# Substitutions in a minibinder against a bacterial N-acetyltransferase

The target is bacterial [ribosomal protein bS18]-alanine N-acetyltransferase.

Target sequence: MEKATKYEIDYMRPVDLDEIVAIENVSFPSPWPRRIFEREIEALNSYKRVIRISGIVIAYIVTWTIHDEVHILNVAVHPDFRKIGLGEMLLRDCISLSKETGLKYAILEVRTSNIVAIKLYEKIGFRTMRLRKKYYSDNGEDAYVMMHELESYES

Starting binder sequence: MSLEDLLEEFEDEEERKEFESRFESYLAFFKRQFEIFGDPKALLNKLQSMWEYFFPDQWEEVEEIFEEEVQ

Co-folded model of the target and the binder:
């Protein structure tokens, strides 16, 4: 086998939504409805990316930028492509661009039960700063609020 | 309580300017997202965690002002 698999990060586009919603529905207990993704594509202060393989979306990230902060709202990887670093690739790309554009903080919420995601976020540089009780309405689960202080690129 | 009242609580001019700038950014973001999602409580809960990192003592007043802006 001489194929080199190349994962390309690209802008999220409206034509991606069927594939994104399919991944979302199998990834989360309370998946975002399609309408939320449609609205995020229109938002100017939202950083949205996908990873494609052979034209097929296999991962995505949605963020908000507020003041000097990037808020990571949703990160997901197609089940068949997990554990090969695609989530980490999207997160590191987001953080790198955030540093280049002068943002100083990255923030997210994560279910306290999601140990795999928490360890990934810690590896990247996030630390738990707060517990939010009953943050998730589907089952009343708590969230860790995690933050990564970003160093700006050298002036 | 108004933004002006909150600003008067700061004696340091640099801190007051940072408070006002972050407040205006958060308010503008909140109003845009409220038009899209329509759930002010969920939006405010999300914003609270980071706001309180910078300004821990005044979230209740900030939250009330934000809620009034979308009524």
């Amino acid at each position: 086998m001489e194929k080199a698999t190349k994962y390309e990060i690209d802008y999220m586009r409206p034509v991606d939504l069927d594939e994104i919603v399919a991944i979302e529905n199998v990834s989360f207990p309370s998946p975002w409805p399609r309408r939320i993704f449609e609205r995020e594509i229109e938002a100017l202060n939202s950083y949205k990316r996908v990873i494609r393989i052979s034209g097929i979306v296999i991962a995505y990230i949605v963020t908000w930028t507020i003041h000097d902060e990037v808020h990571i709202l949703n990160v997901a990887v197609h089940p068949d492509f997990r554990k090969i670093g695609l989530g980490e690739m999207l997160l590191r790309d987001c953080i790198s661009l955030s540093k280049e554009t002068g943002l100083k903080y990255a923030i997210l919420e994560v279910r306290t039960s999601n140990i795999v995601a928490i360890k990934l976020y810690e590896k990247i540089g996030f630390r738990t700063m707060r517990l939010r009780k009953k943050y998730y309405s589907d089952n009343g689960e708590d969230a860790y609020v995690m933050m990564h202080e970003l160093e700006s690129y050298e002036s | 309580m108004s933004l002006e009242d909150l600003l008067e609580e700061f004696e340091d001019e640099e801190e007051r300017k940072e408070f006002e700038s972050r407040f205006e950014s958060y308010l503008a973001f909140f109003k845009r997202q409220f038009e899209i999602f329509g759930d002010p409580k969920a939006l405010l809960n999300k914003l609270q965690s980071m706001w309180e990192y910078f300004f821990p003592d005044q979230w209740e007043e900030v939250e009330e002002i934000f809620e009034e802006e979308v009524q």

Every binding verdict here rests on a predicted structure, so structures and outcomes alike are computed, not measured.

## Arginine 22 to phenylalanine, asparagine 45 to aspartate

Do these two binder substitutions favour or disfavour binding?

They are predicted to disfavour it strongly, so the starting design remains the running best. Its Arg22 forms salt bridges with target Asp68 and Glu69, and its Asn45 makes a backbone hydrogen bond with target Arg132. The variant cannot be placed reliably. Removing a positive charge beside two acids is a plausible cause, though the substitutions cannot be judged separately.

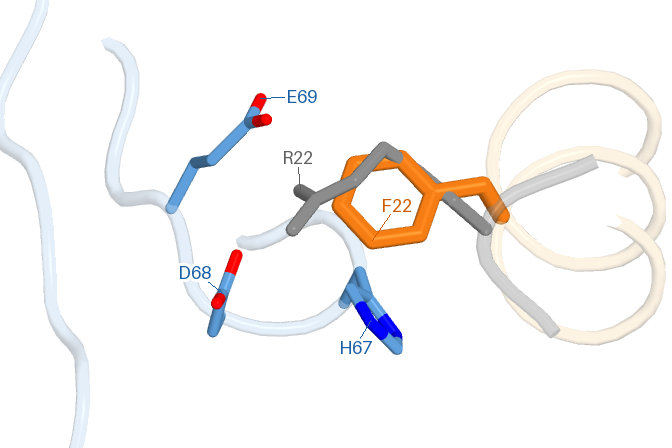
Arginine 22 to phenylalanine near target His67, Asp68 and Glu69, with the old side chain gray, the new one orange and target residues blue. These views use one predicted model apiece and draw its polar contacts as dashes; the discussion ignores those that don't recur across predictions.

## Tyrosine 26 to leucine, arginine 32 to asparagine

Where does this variant land relative to the running best?

Far below it in predicted binding, with no dependable pose. Binder Tyr26 lies against target Ile66 and Glu69 and hydrogen-bonds to the latter, while binder Arg32 only grazes the target. Leucine has neither ring nor hydroxyl, making position 26 the likelier culprit.

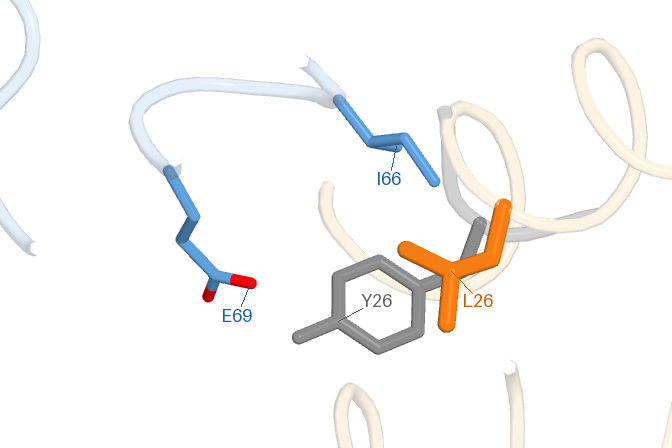
Tyrosine 26 to leucine beside target Ile66 and Glu69.

## Serine 49 to leucine, methionine 50 to leucine

Is binding stronger or weaker with the two leucines?

Weaker, by prediction. Binder Leu49 touches target Glu109, Arg132 and Tyr135 but loses serine's hydrogen bond to Arg132. Binder Met50 reaches target Glu69, Tyr105, Ile107 and Met147, whereas Leu50 rests only on target His71. A branched side chain may fit this largely hydrophobic patch less well than flexible methionine.

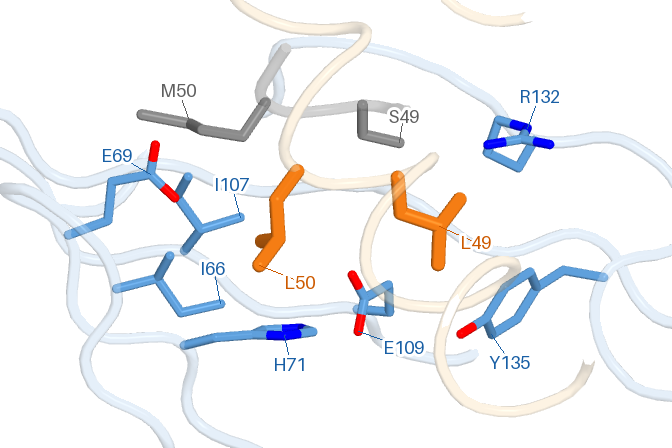
Serine 49 to leucine and methionine 50 to leucine among target His71, Ile107, Glu109 and Arg132.

## Arginine 32 to histidine, glutamate 52 to leucine

Is this variant affinity-enhancing, affinity-reducing or neutral?

It is modelled as sharply affinity-reducing. Binder Arg32 makes little contact, but Glu52 forms a salt bridge with target Arg130 that leucine cannot reproduce. That loss may explain the result, although the variant's placement is too uncertain to show new contacts.

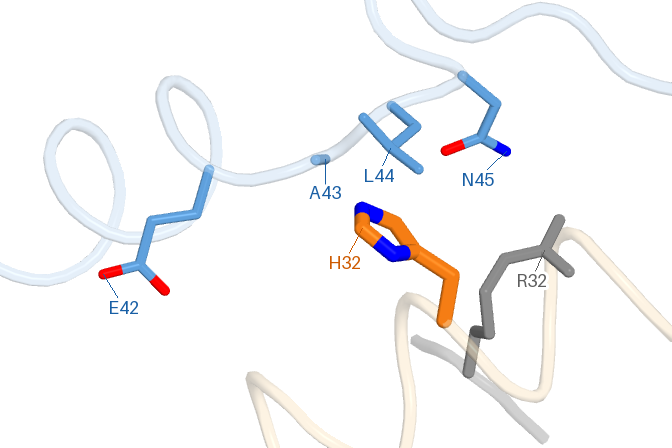
Arginine 32 to histidine, overlaid on the earlier pose, near target Ala43, Leu44 and Asn45.

## Arginine 32 to glutamine, serine 49 to asparagine

Does this pair weaken binding?

No, it strengthens predicted binding, and both substitutions enter the running best. Binder Asn49 keeps serine's hydrogen bond to target Arg132 and contact with Val145, and adds a hydrogen bond to target Glu109. An amide both donates and accepts hydrogen bonds, which seems to suit a site between opposite charges. Binder Gln32, like the arginine before it, only brushes the target, yet may share the credit.

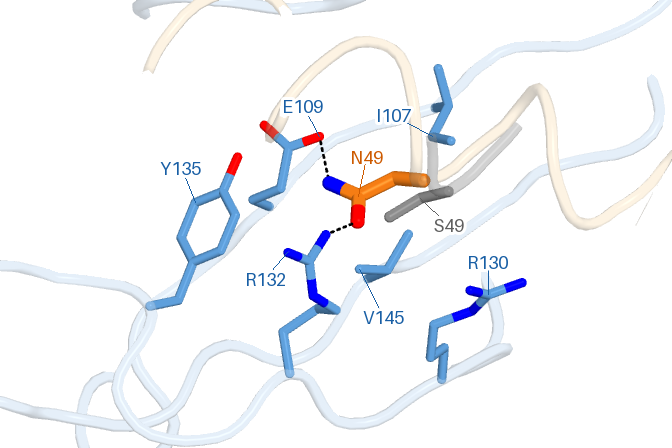
Serine 49 to asparagine among target Glu109, Arg130, Arg132 and Val145.

## Serine 25 to proline, leucine 43 to tryptophan

What do these substitutions do to affinity?

They greatly lower computed affinity, and no trustworthy pose emerges. Binder Ser25 hydrogen-bonds to target His67, and binder Leu43 leans on target Trp64. Proline may distort the binder's second helix, while a bulky tryptophan on the third may crowd the interface.

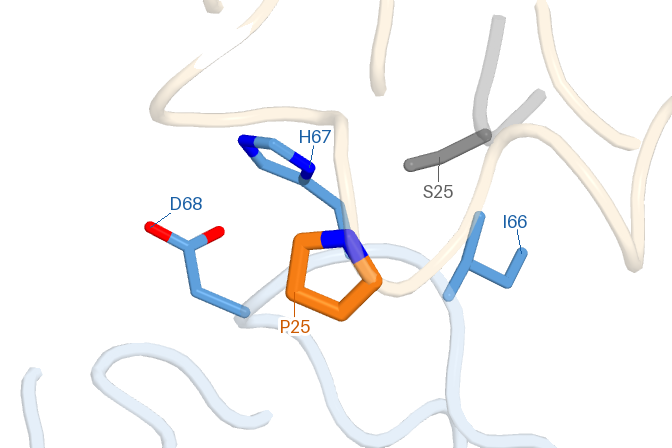
Serine 25 to proline, overlaid on the earlier pose, beside target Ile66, His67 and Asp68.

## Lysine 46 to arginine, methionine 50 to phenylalanine

Do these larger side chains favour or disfavour binding?

They heavily disfavour it in the prediction. Binder Arg46 retains lysine's salt bridge to target Glu109 and its packing against Trp64 and Leu73. Binder Phe50 keeps target Ile107 but exchanges Glu69, Tyr105 and Met147 for His71, Leu108, Glu109 and Val145. Binder Tyr53 also leaves target Tyr105. This suggests that the rigid ring disturbs the third helix's fit, though arginine may contribute.

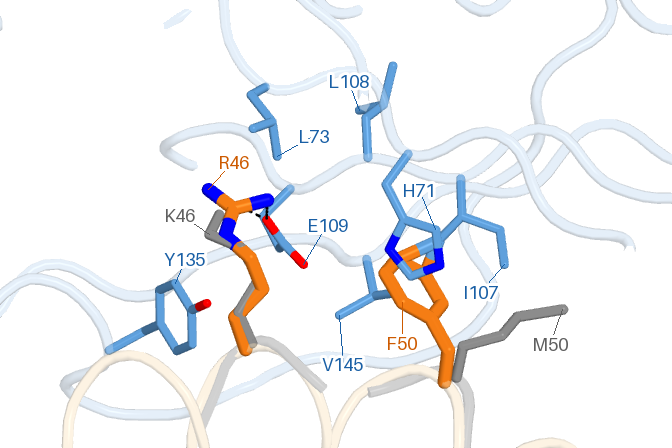
Lysine 46 to arginine and methionine 50 to phenylalanine near target His71, Leu73, Ile107 and Glu109.

## Arginine 22 to tryptophan, phenylalanine 29 to tyrosine

Where does this variant stand against the running best?

Its modelled binding falls far below. Binder Trp22 hydrogen-bonds to target His67 but gives up the salt bridges to Asp68 and Glu69. Binder Tyr29 keeps phenylalanine's contacts with target Trp64 and Ile66 and adds a hydrogen bond to Trp64. The new bonds apparently cannot offset the lost charge pairing and some lost packing at binder Phe37 and Tyr53.

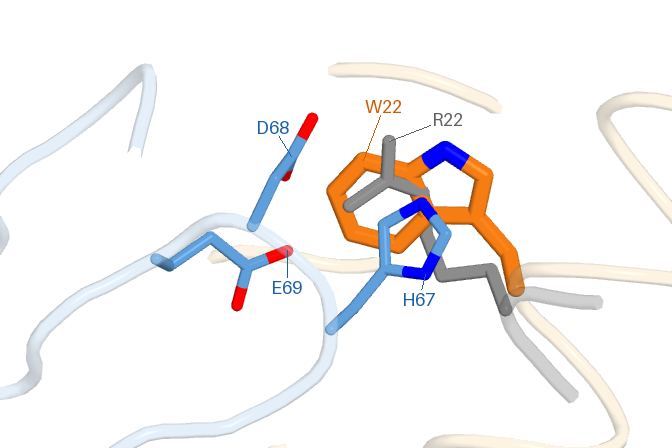
Arginine 22 to tryptophan beside target His67, Asp68 and Glu69.

## Tyrosine 26 to phenylalanine, asparagine 49 to aspartate

Which word fits this variant's binding, stronger or weaker?

Weaker, by a wide predicted margin. Binder Phe26 still meets target Ile66 but loses tyrosine's packing and hydrogen bond with Glu69. Binder Asp49 gains salt bridges to target Arg130 and Arg132, yet puts a negative charge beside target Glu109, where asparagine offers a hydrogen bond. Both the repulsion and the missing hydroxyl could be costly.

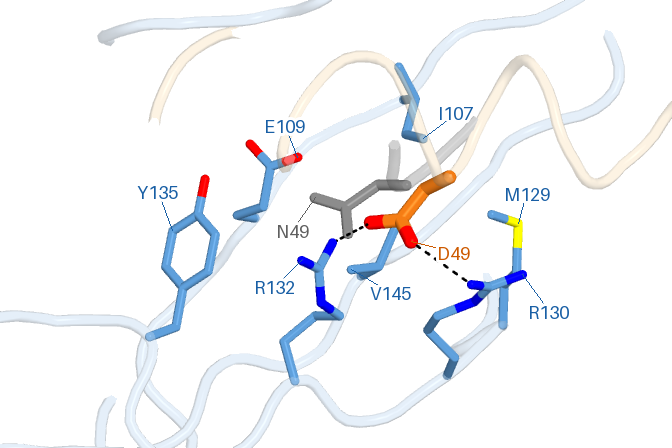
Asparagine 49 to aspartate among target Glu109, Arg130 and Arg132.

## Tyrosine 26 to lysine, phenylalanine 29 to methionine

Does this pair count as affinity-enhancing, affinity-reducing or neutral?

Strongly affinity-reducing, as computed. In the running best, both binder rings lie against target Ile66, with Tyr26 also reaching target Glu69 and Phe29 reaching target Trp64. Two flexible chains may cover this surface poorly, but the variant gives no reliable pose to check.

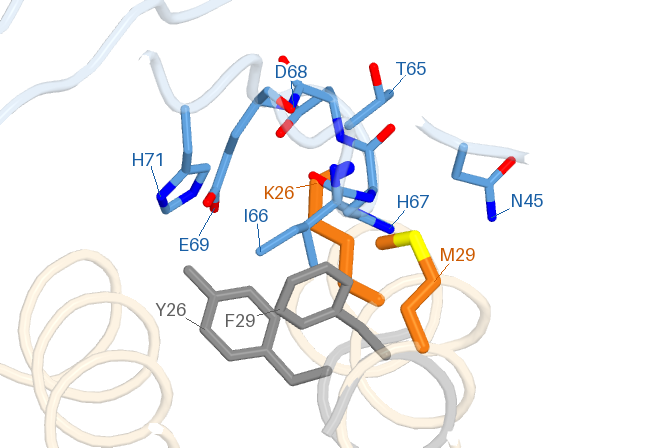
Tyrosine 26 to lysine and phenylalanine 29 to methionine, overlaid on the earlier pose, near target Ile66 and Glu69.

## Phenylalanine 29 to alanine, glutamine 33 to glycine

Do these substitutions weaken binding?

No, they are predicted to strengthen it, and both are carried forward. Binder Ala29 keeps contact with target Ile66 but leaves Trp64, which binder Gly33 only skims where glutamine packs against it. Elsewhere, binder Glu18 gains a hydrogen bond to target His67, binder Gln32 meets target Ala43, and binder Ile36 meets the target's own Ile36. Less bulk may let the second helix settle better along its length, although neither substitution is tested alone.

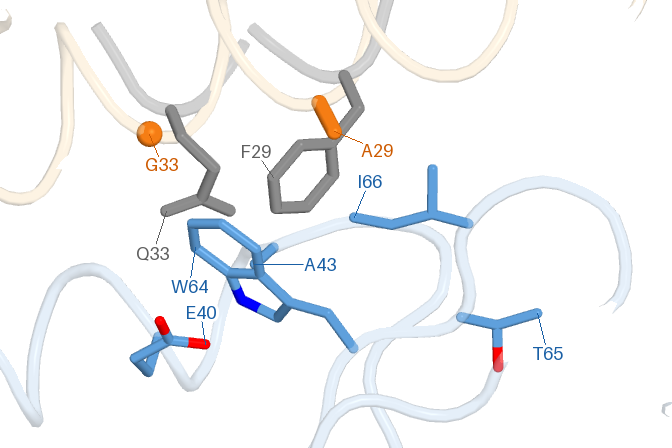
Phenylalanine 29 to alanine and glutamine 33 to glycine near target Ala43, Trp64 and Ile66.

## Tyrosine 26 to lysine, asparagine 49 to tyrosine

What happens to affinity in this variant?

Predicted affinity drops steeply. Binder Lys26 keeps contact with target Ile66 and replaces the hydrogen bond to Glu69 with a salt bridge. Binder Tyr49 lies against target Ile107 and Val145 and still bonds to Glu109, but loses asparagine's hydrogen bonds with Arg130 and Arg132. The pose shifts, perhaps to accommodate the ring, and binder Met50 parts from target Tyr105.

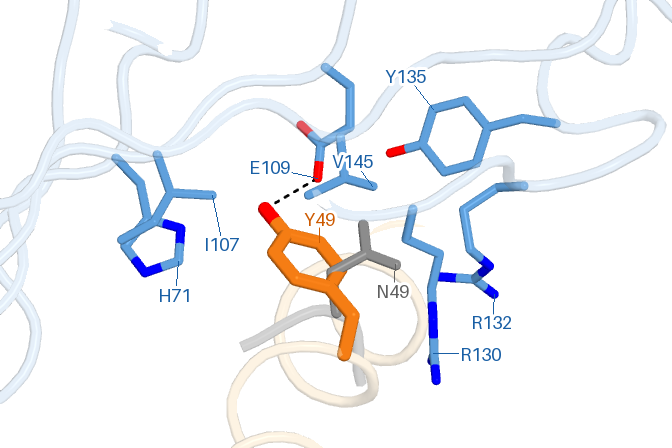
Asparagine 49 to tyrosine among target Ile107, Glu109, Arg132 and Val145.

## Tyrosine 26 to methionine, tyrosine 53 to asparagine

Does replacing these tyrosines favour or disfavour binding?

It disfavours modelled binding. Binder Met26 retains target Ile66 but loses Glu69. Binder Tyr53 spans target Tyr105, Met129 and Met147, whereas Asn53 keeps only Met147 and adds a hydrogen bond to target Arg130. Binder Met50 also loses target Tyr105 and Met147, so thinner coverage of this hydrophobic patch probably contributes.

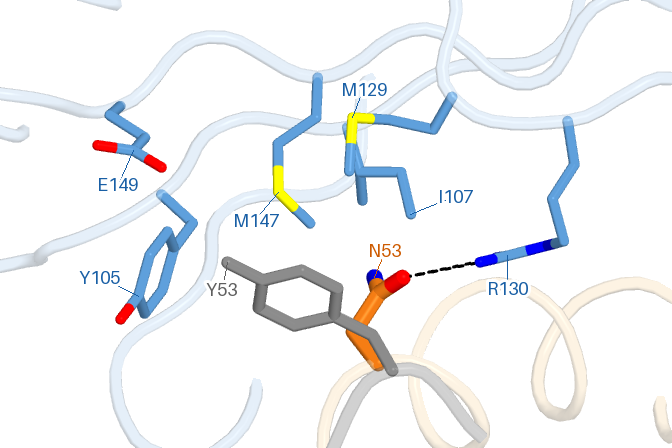
Tyrosine 53 to asparagine near target Tyr105, Met129, Arg130 and Met147.

## Glutamate 35 to alanine, aspartate 57 to lysine

Where does this pair land relative to the running best?

About on par in predicted binding, and it is not kept. Binder position 35 only grazes target Arg39 with either side chain, and loop position 57 has no lasting target contact before or after. These charges seem too peripheral to matter much.

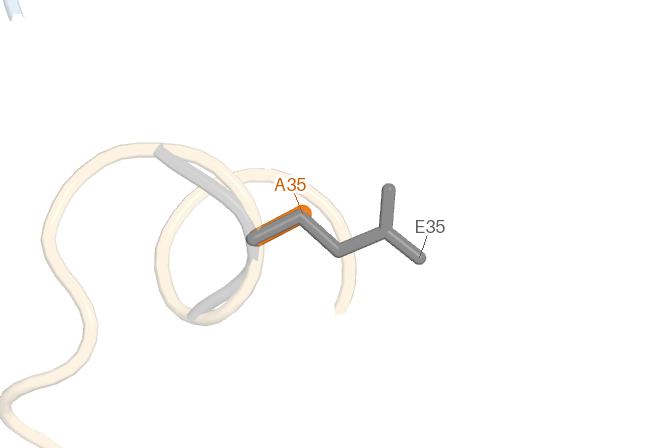
Glutamate 35 to alanine, with no target residue near enough to draw.

## Glutamate 35 to alanine, leucine 44 to alanine

Is binding stronger or weaker with these two alanines?

Neither; it is computed to be about equal, and the running best stands. Binder position 35 again just brushes target Arg39, and position 44 makes no steady contact as leucine or alanine. Binder Lys46 loses its packing against target His71 at no evident cost.

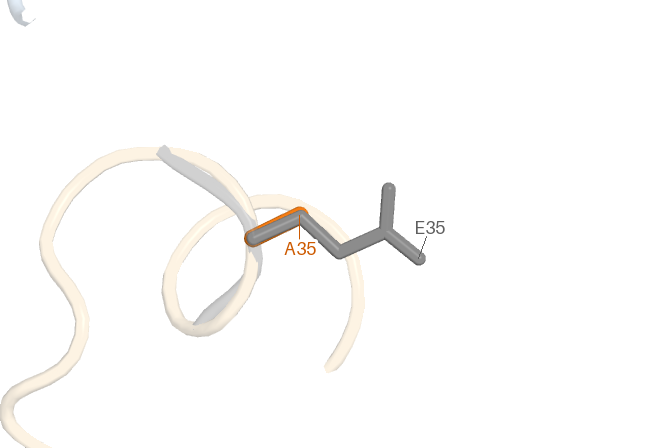
Glutamate 35 to alanine, with no target residue within drawing range.

## Proline 40 to alanine, leucine 43 to valine

Is this variant best classed as affinity-enhancing, affinity-reducing or neutral?

Roughly neutral in the prediction, so neither substitution is adopted. Binder position 40 has no consistent target contact either way. The shorter Val43 loses leucine's contact with target Trp64, suggesting that this contact is dispensable.

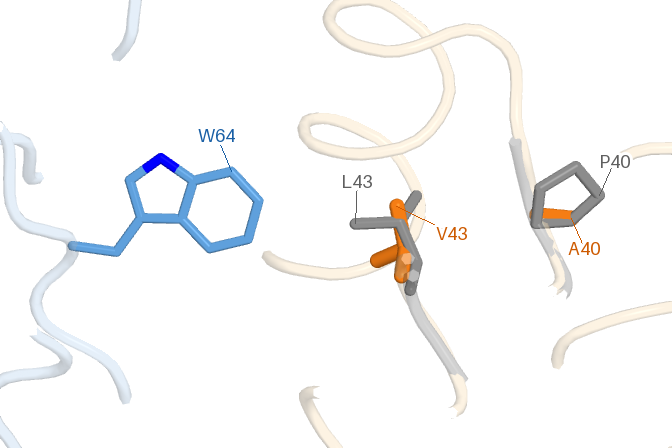
Proline 40 to alanine and leucine 43 to valine, with target Trp64.

## Phenylalanine 37 to alanine, lysine 46 to serine

Does shortening these side chains weaken binding?

Yes, predicted binding is far weaker. Binder Phe37 nestles against target Trp32, Ile36 and Trp64, while Ala37 scarcely reaches the target. Binder Ser46 hydrogen-bonds to target His71 but forfeits lysine's salt bridge to Glu109 and contact with Leu73. Either loss could account for the decline.

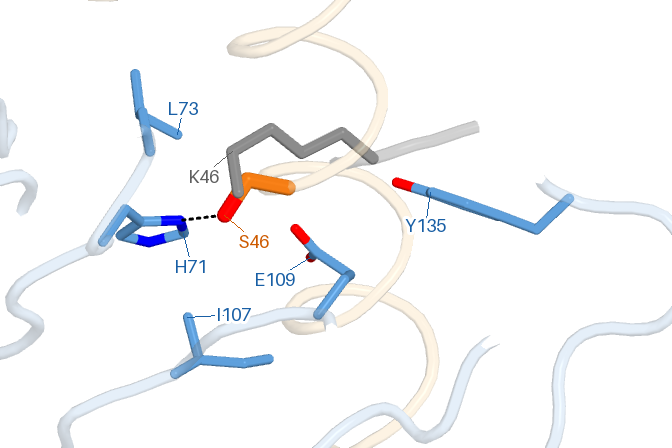
Lysine 46 to serine near target His71, Leu73 and Glu109.

## What does this target want from a binder?

The overall best design combines phenylalanine 29 to alanine, arginine 32 to glutamine, glutamine 33 to glycine and serine 49 to asparagine. Its interface is confidently modelled, and its predicted binding is far better than that of the starting design.

Final sequence: MSLEDLLEEFEDEEERKEFESRFESYLAAFKQGFEIFGDPKALLNKLQNMWEYFFPDQWEEVEEIFEEEVQ

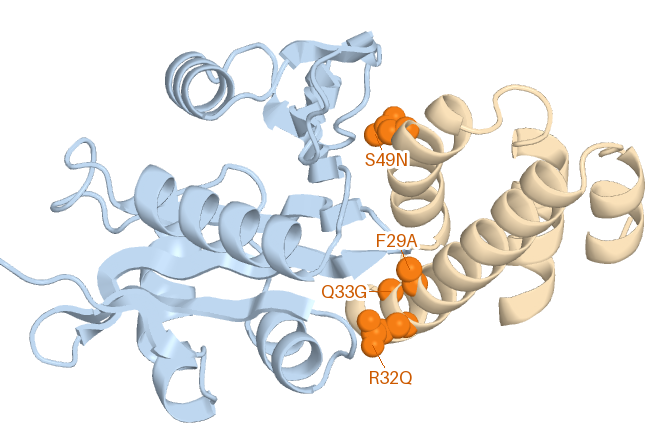
The whole final complex, with the target pale blue, the binder pale orange and side chains that differ from the start as orange spheres.

Because substitutions come in pairs, each position's preference is an inference. On the binder's second helix, the predictions favour a positive Arg22 facing target Asp68 and Glu69, and Tyr26 offering both ring and hydroxyl to target Ile66 and Glu69. They favour small residues together at binder positions 29 and 33, with aromatic Phe37 against target Trp32, Ile36 and Trp64.

On the third helix, they favour binder Lys46 and Glu52 pairing with target Glu109 and Arg130 respectively, and a neutral amide at position 49 bridging target Glu109 and Arg132. The binder's flexible Met50 and aromatic Tyr53 cover the patch around target Tyr105 and Met147.

Binder positions 35, 40, 44 and 57 tolerate the substitutions tried, and 43 tolerates valine. The predictions argue against removing the salt bridges, replacing Tyr26 or Met50, putting an acid or a bulky group at 49, or combining a helical proline at 25 with tryptophan at 43.